Side-chain substitutions in a minibinder directed at a bacterial Hpt domain

The target was a bacterial Hpt domain-containing protein, of which the sequence used may represent a single domain. Its binding site was largely helical, with a hydrophobic surface bordered by acidic and other polar residues.

Target sequence: MSPSQNFIVDWDSLAENFDNDKFAIALVVDAFLESASESLDKVRQAVQSGEGKAIAMTAHSLKGAILNFGAQMAVSQAQALENHGYGEPGGNAKELFAGLEQSVAQLVAELNNESHRYRE

The starting design was a 69-residue minibinder that met this site with two helices and a loop.

Starting sequence: MSEEEREREFLRLQRELFRVFRRIDERGVPRSELLKMAAAAIAVGPGDLEELREVLREAKEFLEEVERA

Nothing was measured in a laboratory; structures and outcomes alike were computational predictions. Each mutant was made from the running best and compared with it, and substitutions always refer to the binder.

The first mutant was F18L+A39L+D48A. Binder F18 had rested against target F18, A24, L27 and V28, while the other two residues only grazed the target. The modelled interface deteriorated sharply. Binder L39 reached target A31, but L18 lost target L27 and V28. Leucine probably filled this hydrophobic patch less well than the aromatic ring, although its effect was not isolated.

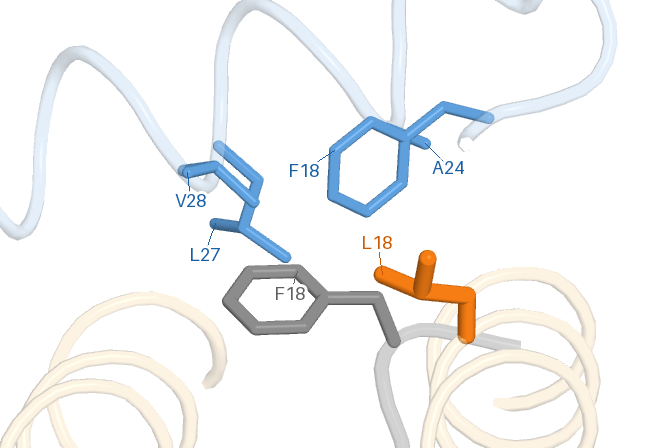
F18L, with the old side chain in gray, the new one in orange, and target F18, A24, L27 and V28 in blue. Only one of the repeated predictions is pictured each time, with dashes for its possible hydrogen bonds; the description keeps to bonds found in a majority of the models.

In L11D+F18K+F21A+V44N, the same ring was replaced along with binder L11, F21 and V44, which had met target N17, L27 and, faintly, G64. A large deterioration followed. Binder K18 formed a salt bridge with target D19 and kept only A24 of the patch, binder A21 met target F23, and neither D11 nor N44 held a contact. The new charge pair apparently could not compensate for the lost hydrophobic packing.

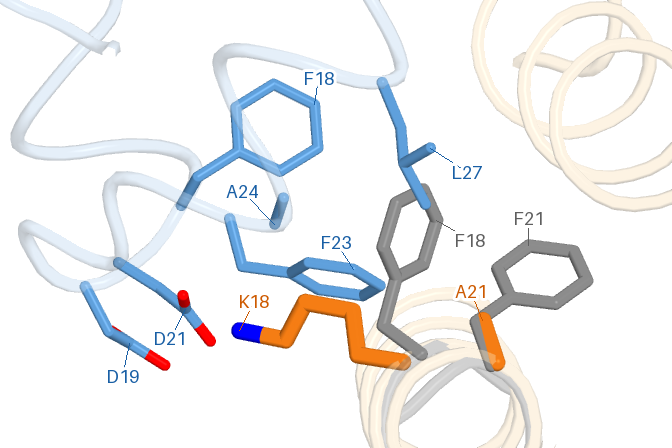
F18K+F21A near target F18, D19, F23, A24 and L27, with the old binder laid onto the new pose.

A38P altered an alanine in the binder's second helix that lay against target L27. This alone made the modelled interface deteriorate greatly. Proline only brushed target L27 and A31, and binder L34 lost target F23. Lacking a backbone amide hydrogen, proline may have distorted the helix.

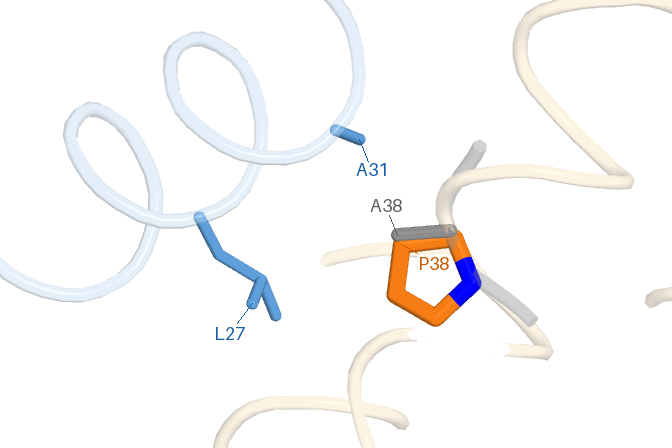
A38P beside target L27 and A31.

Earlier in that helix, R31Y replaced an arginine that had formed a salt bridge with target D30. The modelled interface improved, and the mutant became the running best. Tyrosine hydrogen-bonded to target D30 and also lay against L27, so a ring with a polar tip seemed to suit this boundary between acidic and hydrophobic surface.

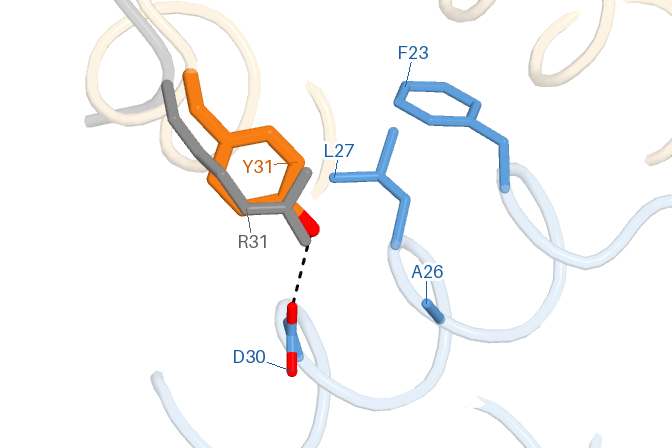
R31Y with target F23, A26, L27 and D30.

R15S+L35I+D48E was made on that background. Binder R15 had engaged target F18, D19 and the N17 backbone, binder L35 had touched target D30 and A31, and binder D48 had skimmed target H60. The modelled interface improved, and all three substitutions were kept. Serine retained the backbone hydrogen bond, isoleucine met target D30 and E34, and glutamate stayed peripheral. These contacts did not clearly explain the gain.

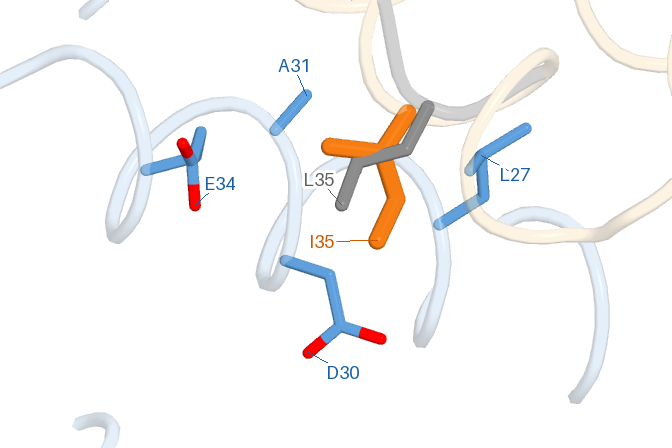
L35I with target L27, D30, A31 and E34.

Q14R+Y31Q+E48D changed two marginal residues and the tyrosine, which now touched target F23, L27 and D30. The modelled interface deteriorated. Binder R14 gained target F18 and a hydrogen bond to the N17 backbone, but binder Q31 made no lasting contact. Given the earlier result with R31Y, loss of the ring was the likeliest cause.

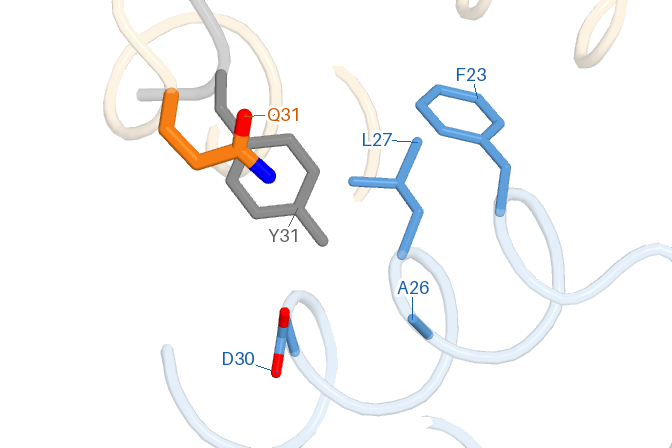
Y31Q with target F23, A26, L27 and D30.

Next came E3P+S15R+I35T+G45Q. Binder S15 had contacted target N17 and F18, and binder I35 target D30 and E34, whereas E3 and the loop residue G45 had scarcely reached the target. With these changes the modelled interface improved, giving a new running best. Arginine bonded to the backbone of target E16 and N17, threonine added a hydrogen bond to target E34, and glutamine bonded to target H60 and K63; proline had no stable partner. The added polar contacts may have helped, but no single substitution could be credited.

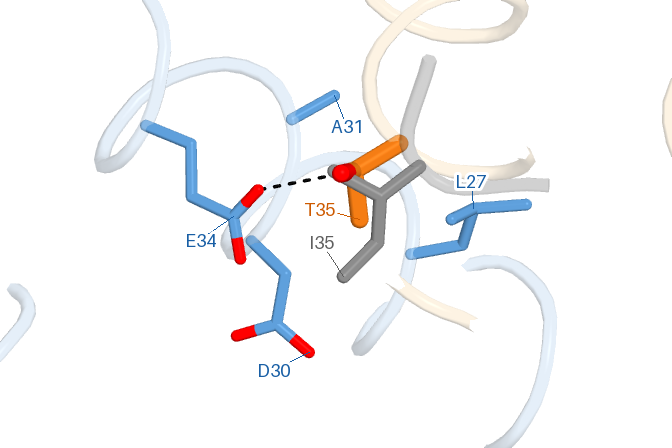
I35T with target L27, D30, A31 and E34.

Of the residues changed in P3A+E7K+R22K+A40E, only binder R22 had held steady contacts, pairing with target D21 and leaning on F23. The modelled interface was essentially unchanged, and the running best stood. Binder K22 kept target F23 without the salt bridge. The other positions remained unengaged, which probably explained their tolerance.

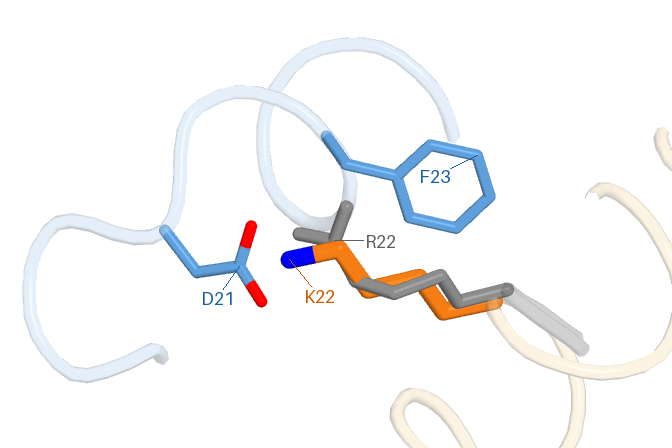
R22K, from the combined mutant, with target D21 and F23.

R15H+L34F+A43I replaced the backbone-binding arginine, a leucine lying on target F23 and L27, and an alanine close to target S61, G64 and A65. The modelled interface deteriorated markedly. Histidine kept the bond to target N17 but not E16, phenylalanine retained the leucine's partners, and isoleucine met target S61. Added bulk may have shifted the binder, though the contacts singled out no cause.

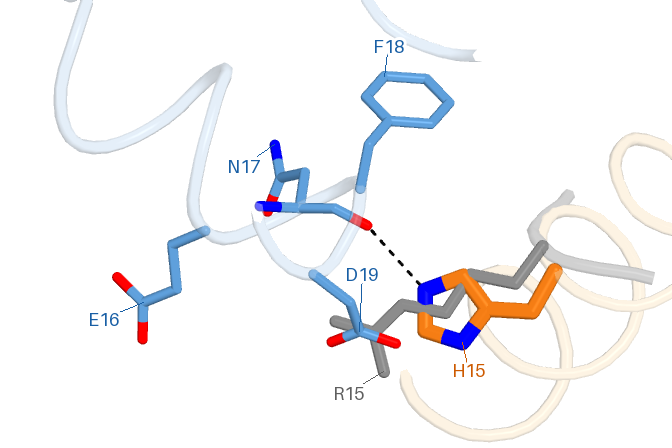
R15H with target E16, N17, F18 and D19.

L34E changed only the leucine on target F23 and L27. The deterioration was severe, and the binder could no longer be placed reliably. The probable reason was the cost of bringing a carboxylate out of water and against hydrophobic side chains.

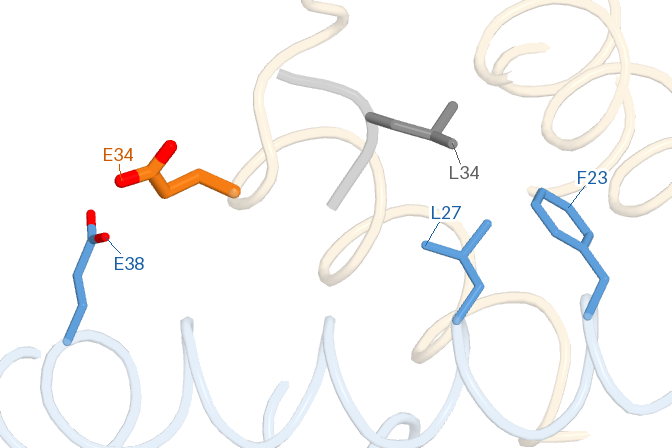
L34E laid onto the earlier design's pose, with target F23, L27 and E38.

R22K was then made alone, at the arginine contacting target D21 and F23. The modelled interface held about level, and the substitution was not kept. Lysine again touched only target F23, suggesting that the salt bridge contributed little.

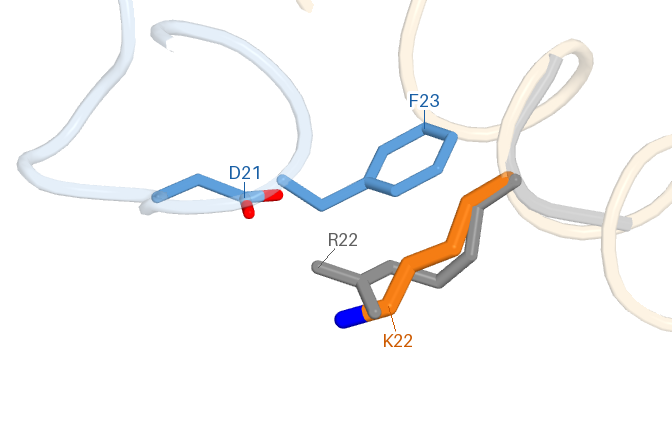
R22K alone, with target D21 and F23.

R22L+S32F+A43L+Q45H altered that arginine, two small residues near target E34 and S61, and the glutamine bonded to target H60 and K63. The modelled interface deteriorated steeply. No dependable binding arrangement emerged, so the loss could not be traced to any one substitution.

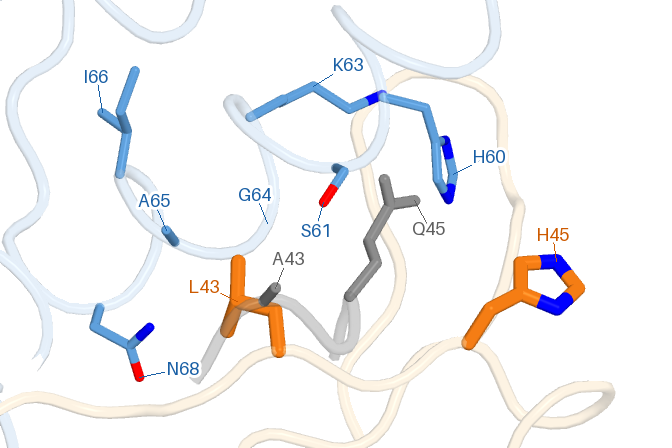
A43L+Q45H laid onto the earlier design's pose, with target H60, S61, K63, G64 and A65.

L34I exchanged the leucine on target F23 and L27 for its isomer. The modelled interface changed little, and leucine was retained. Isoleucine touched only target L27, which binder T35 now also reached. Set beside L34E, this suggested that aliphatic character mattered more here than exact branching.

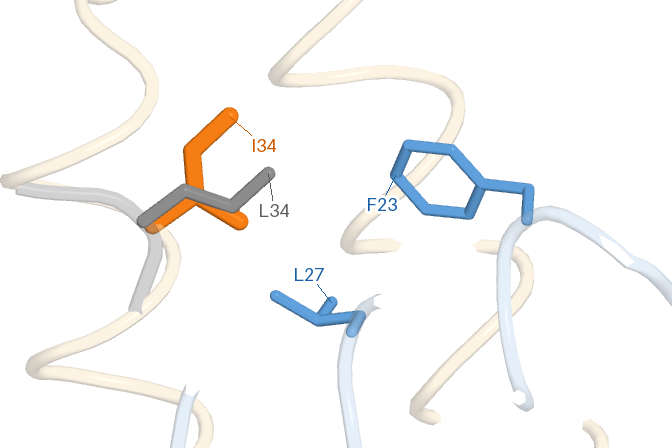
L34I with target F23 and L27.

A38E revisited the alanine facing target L27. The modelled interface deteriorated. Glutamate spread across target L27, V28 and A31, while binder R15 exchanged its backbone hydrogen bonds for a salt bridge with target D19. The wider contact probably did not repay the cost of placing a charge on nonpolar surface.

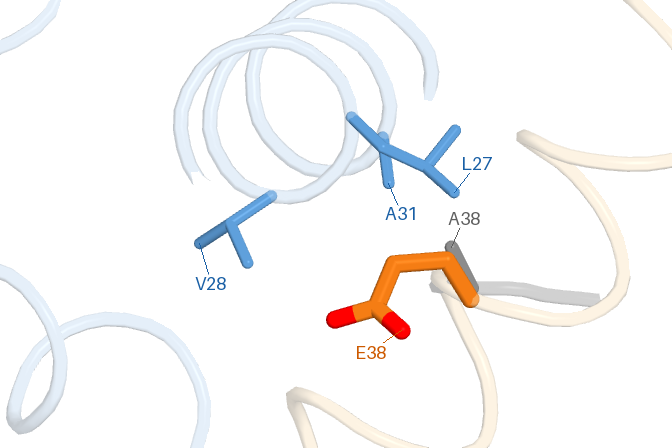
A38E with target L27, V28 and A31.

L34Y+T35H+I42H ran along the second helix. Besides the leucine on target F23 and L27, it replaced the threonine bonded to target E34 and an isoleucine seated among target V28, A31, F32 and A65. The modelled interface deteriorated heavily, leaving the binder's position uncertain. Larger, partly polar rings may have fitted poorly on this close-packed face, but their effects could not be separated.

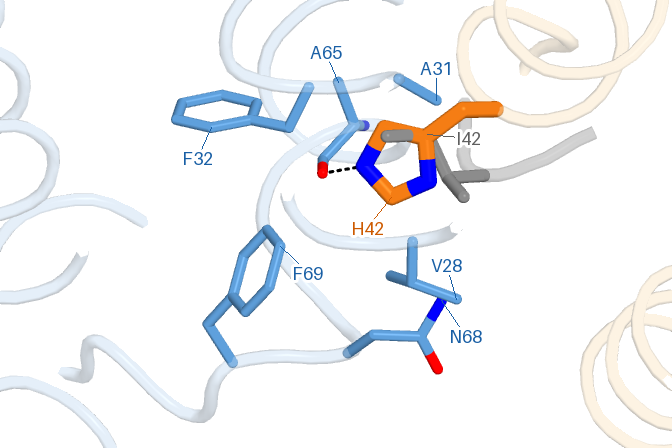
I42H with target V28, A31, F32, A65 and N68.

In the binder's loop, E48Q neutralized a glutamate that had hydrogen-bonded to target H60. The modelled interface was about as good as before, and the running best remained. The new glutamine held no contact, and binder Q45 lost its bonds to target H60 and K63, implying that this polar network was dispensable.

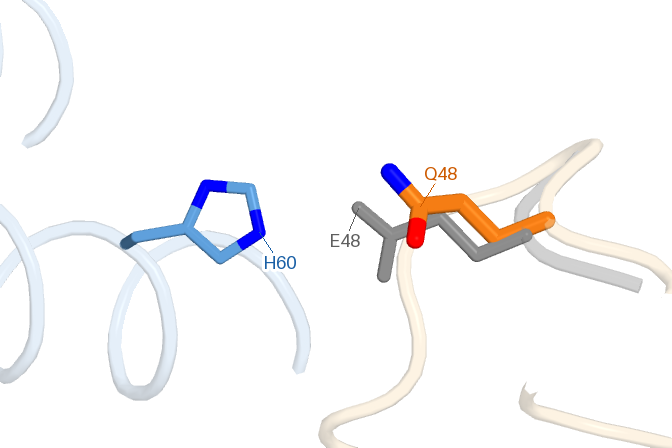
E48Q with target H60.

Q45L replaced the loop glutamine that had bonded to target H60 and K63 and touched L67. No appreciable improvement or deterioration resulted, so glutamine stayed. Leucine lay against target H60 and G64, and this packing may have offset hydrogen bonds that were worth little to begin with.

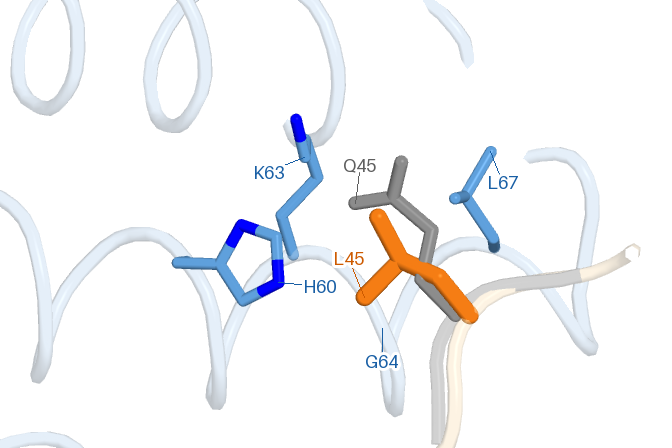
Q45L with target H60, K63, G64 and L67.

L11Q+A43F+E48Q changed a leucine touching target N17, the alanine near target S61 and the glutamate bonded to target H60. The modelled interface stayed roughly the same, and the mutant was not adopted. Both glutamines made little or no contact, whereas phenylalanine reached target S35, S39, S61 and A65. Size alone at binder position 43 was therefore unlikely to explain the earlier losses involving A43I and A43L.

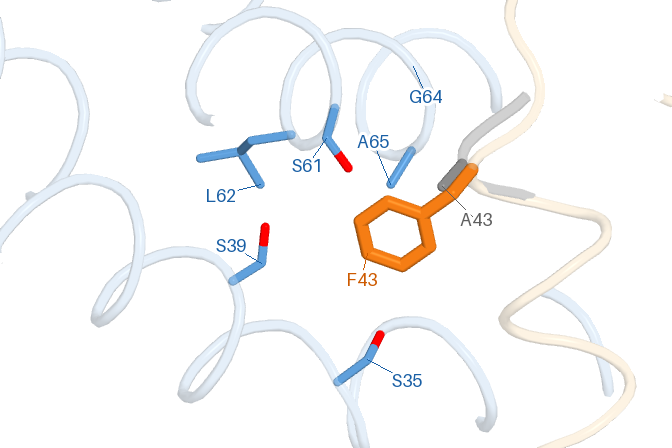
A43F with target S35, S39, S61 and A65.

The best design overall was the one produced by E3P+S15R+I35T+G45Q. Because binder position 15 had returned to arginine, it differed from the start by E3P+R31Y+L35T+G45Q+D48E. Its modelled interface was greatly improved over the starting one and was predicted with confidence.

Final sequence: MSPEEREREFLRLQRELFRVFRRIDERGVPYSELTKMAAAAIAVQPGELEELREVLREAKEFLEEVERA

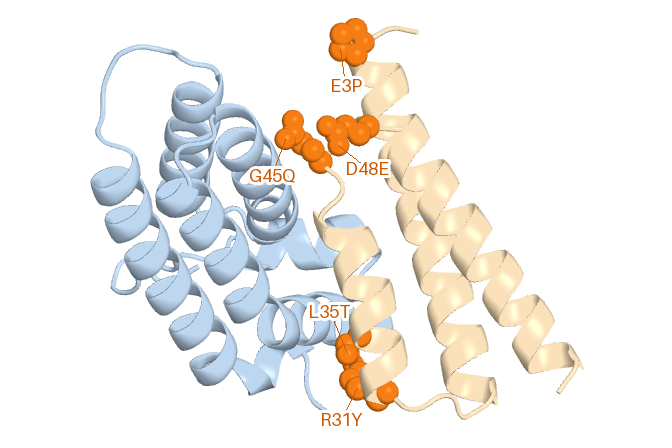
The whole final complex, with the target in pale blue, the binder in pale orange and side chains that differ from the start as orange spheres.

Taken together, the predictions favored a binder that covered the hydrophobic surface around target F23, L27, V28 and A31. This called for an aliphatic side chain at binder position 34, alanine at 38, and tyrosine at 31, where it could both touch target L27 and bond to D30. Binder F18 and I42 also appeared to carry the interface, although they were changed only in combination with other residues.

At the margins, the favored design had binder R15 bonding to the target backbone and binder T35 to target E34, while binder positions 22, 45 and 48 tolerated the loss of their polar bonds. The predictions argued against acidic residues at binder positions 34 and 38 and proline at 38. Less directly, they also disfavored a smaller or charged residue at 18 and bulky rings at 34, 35 and 42.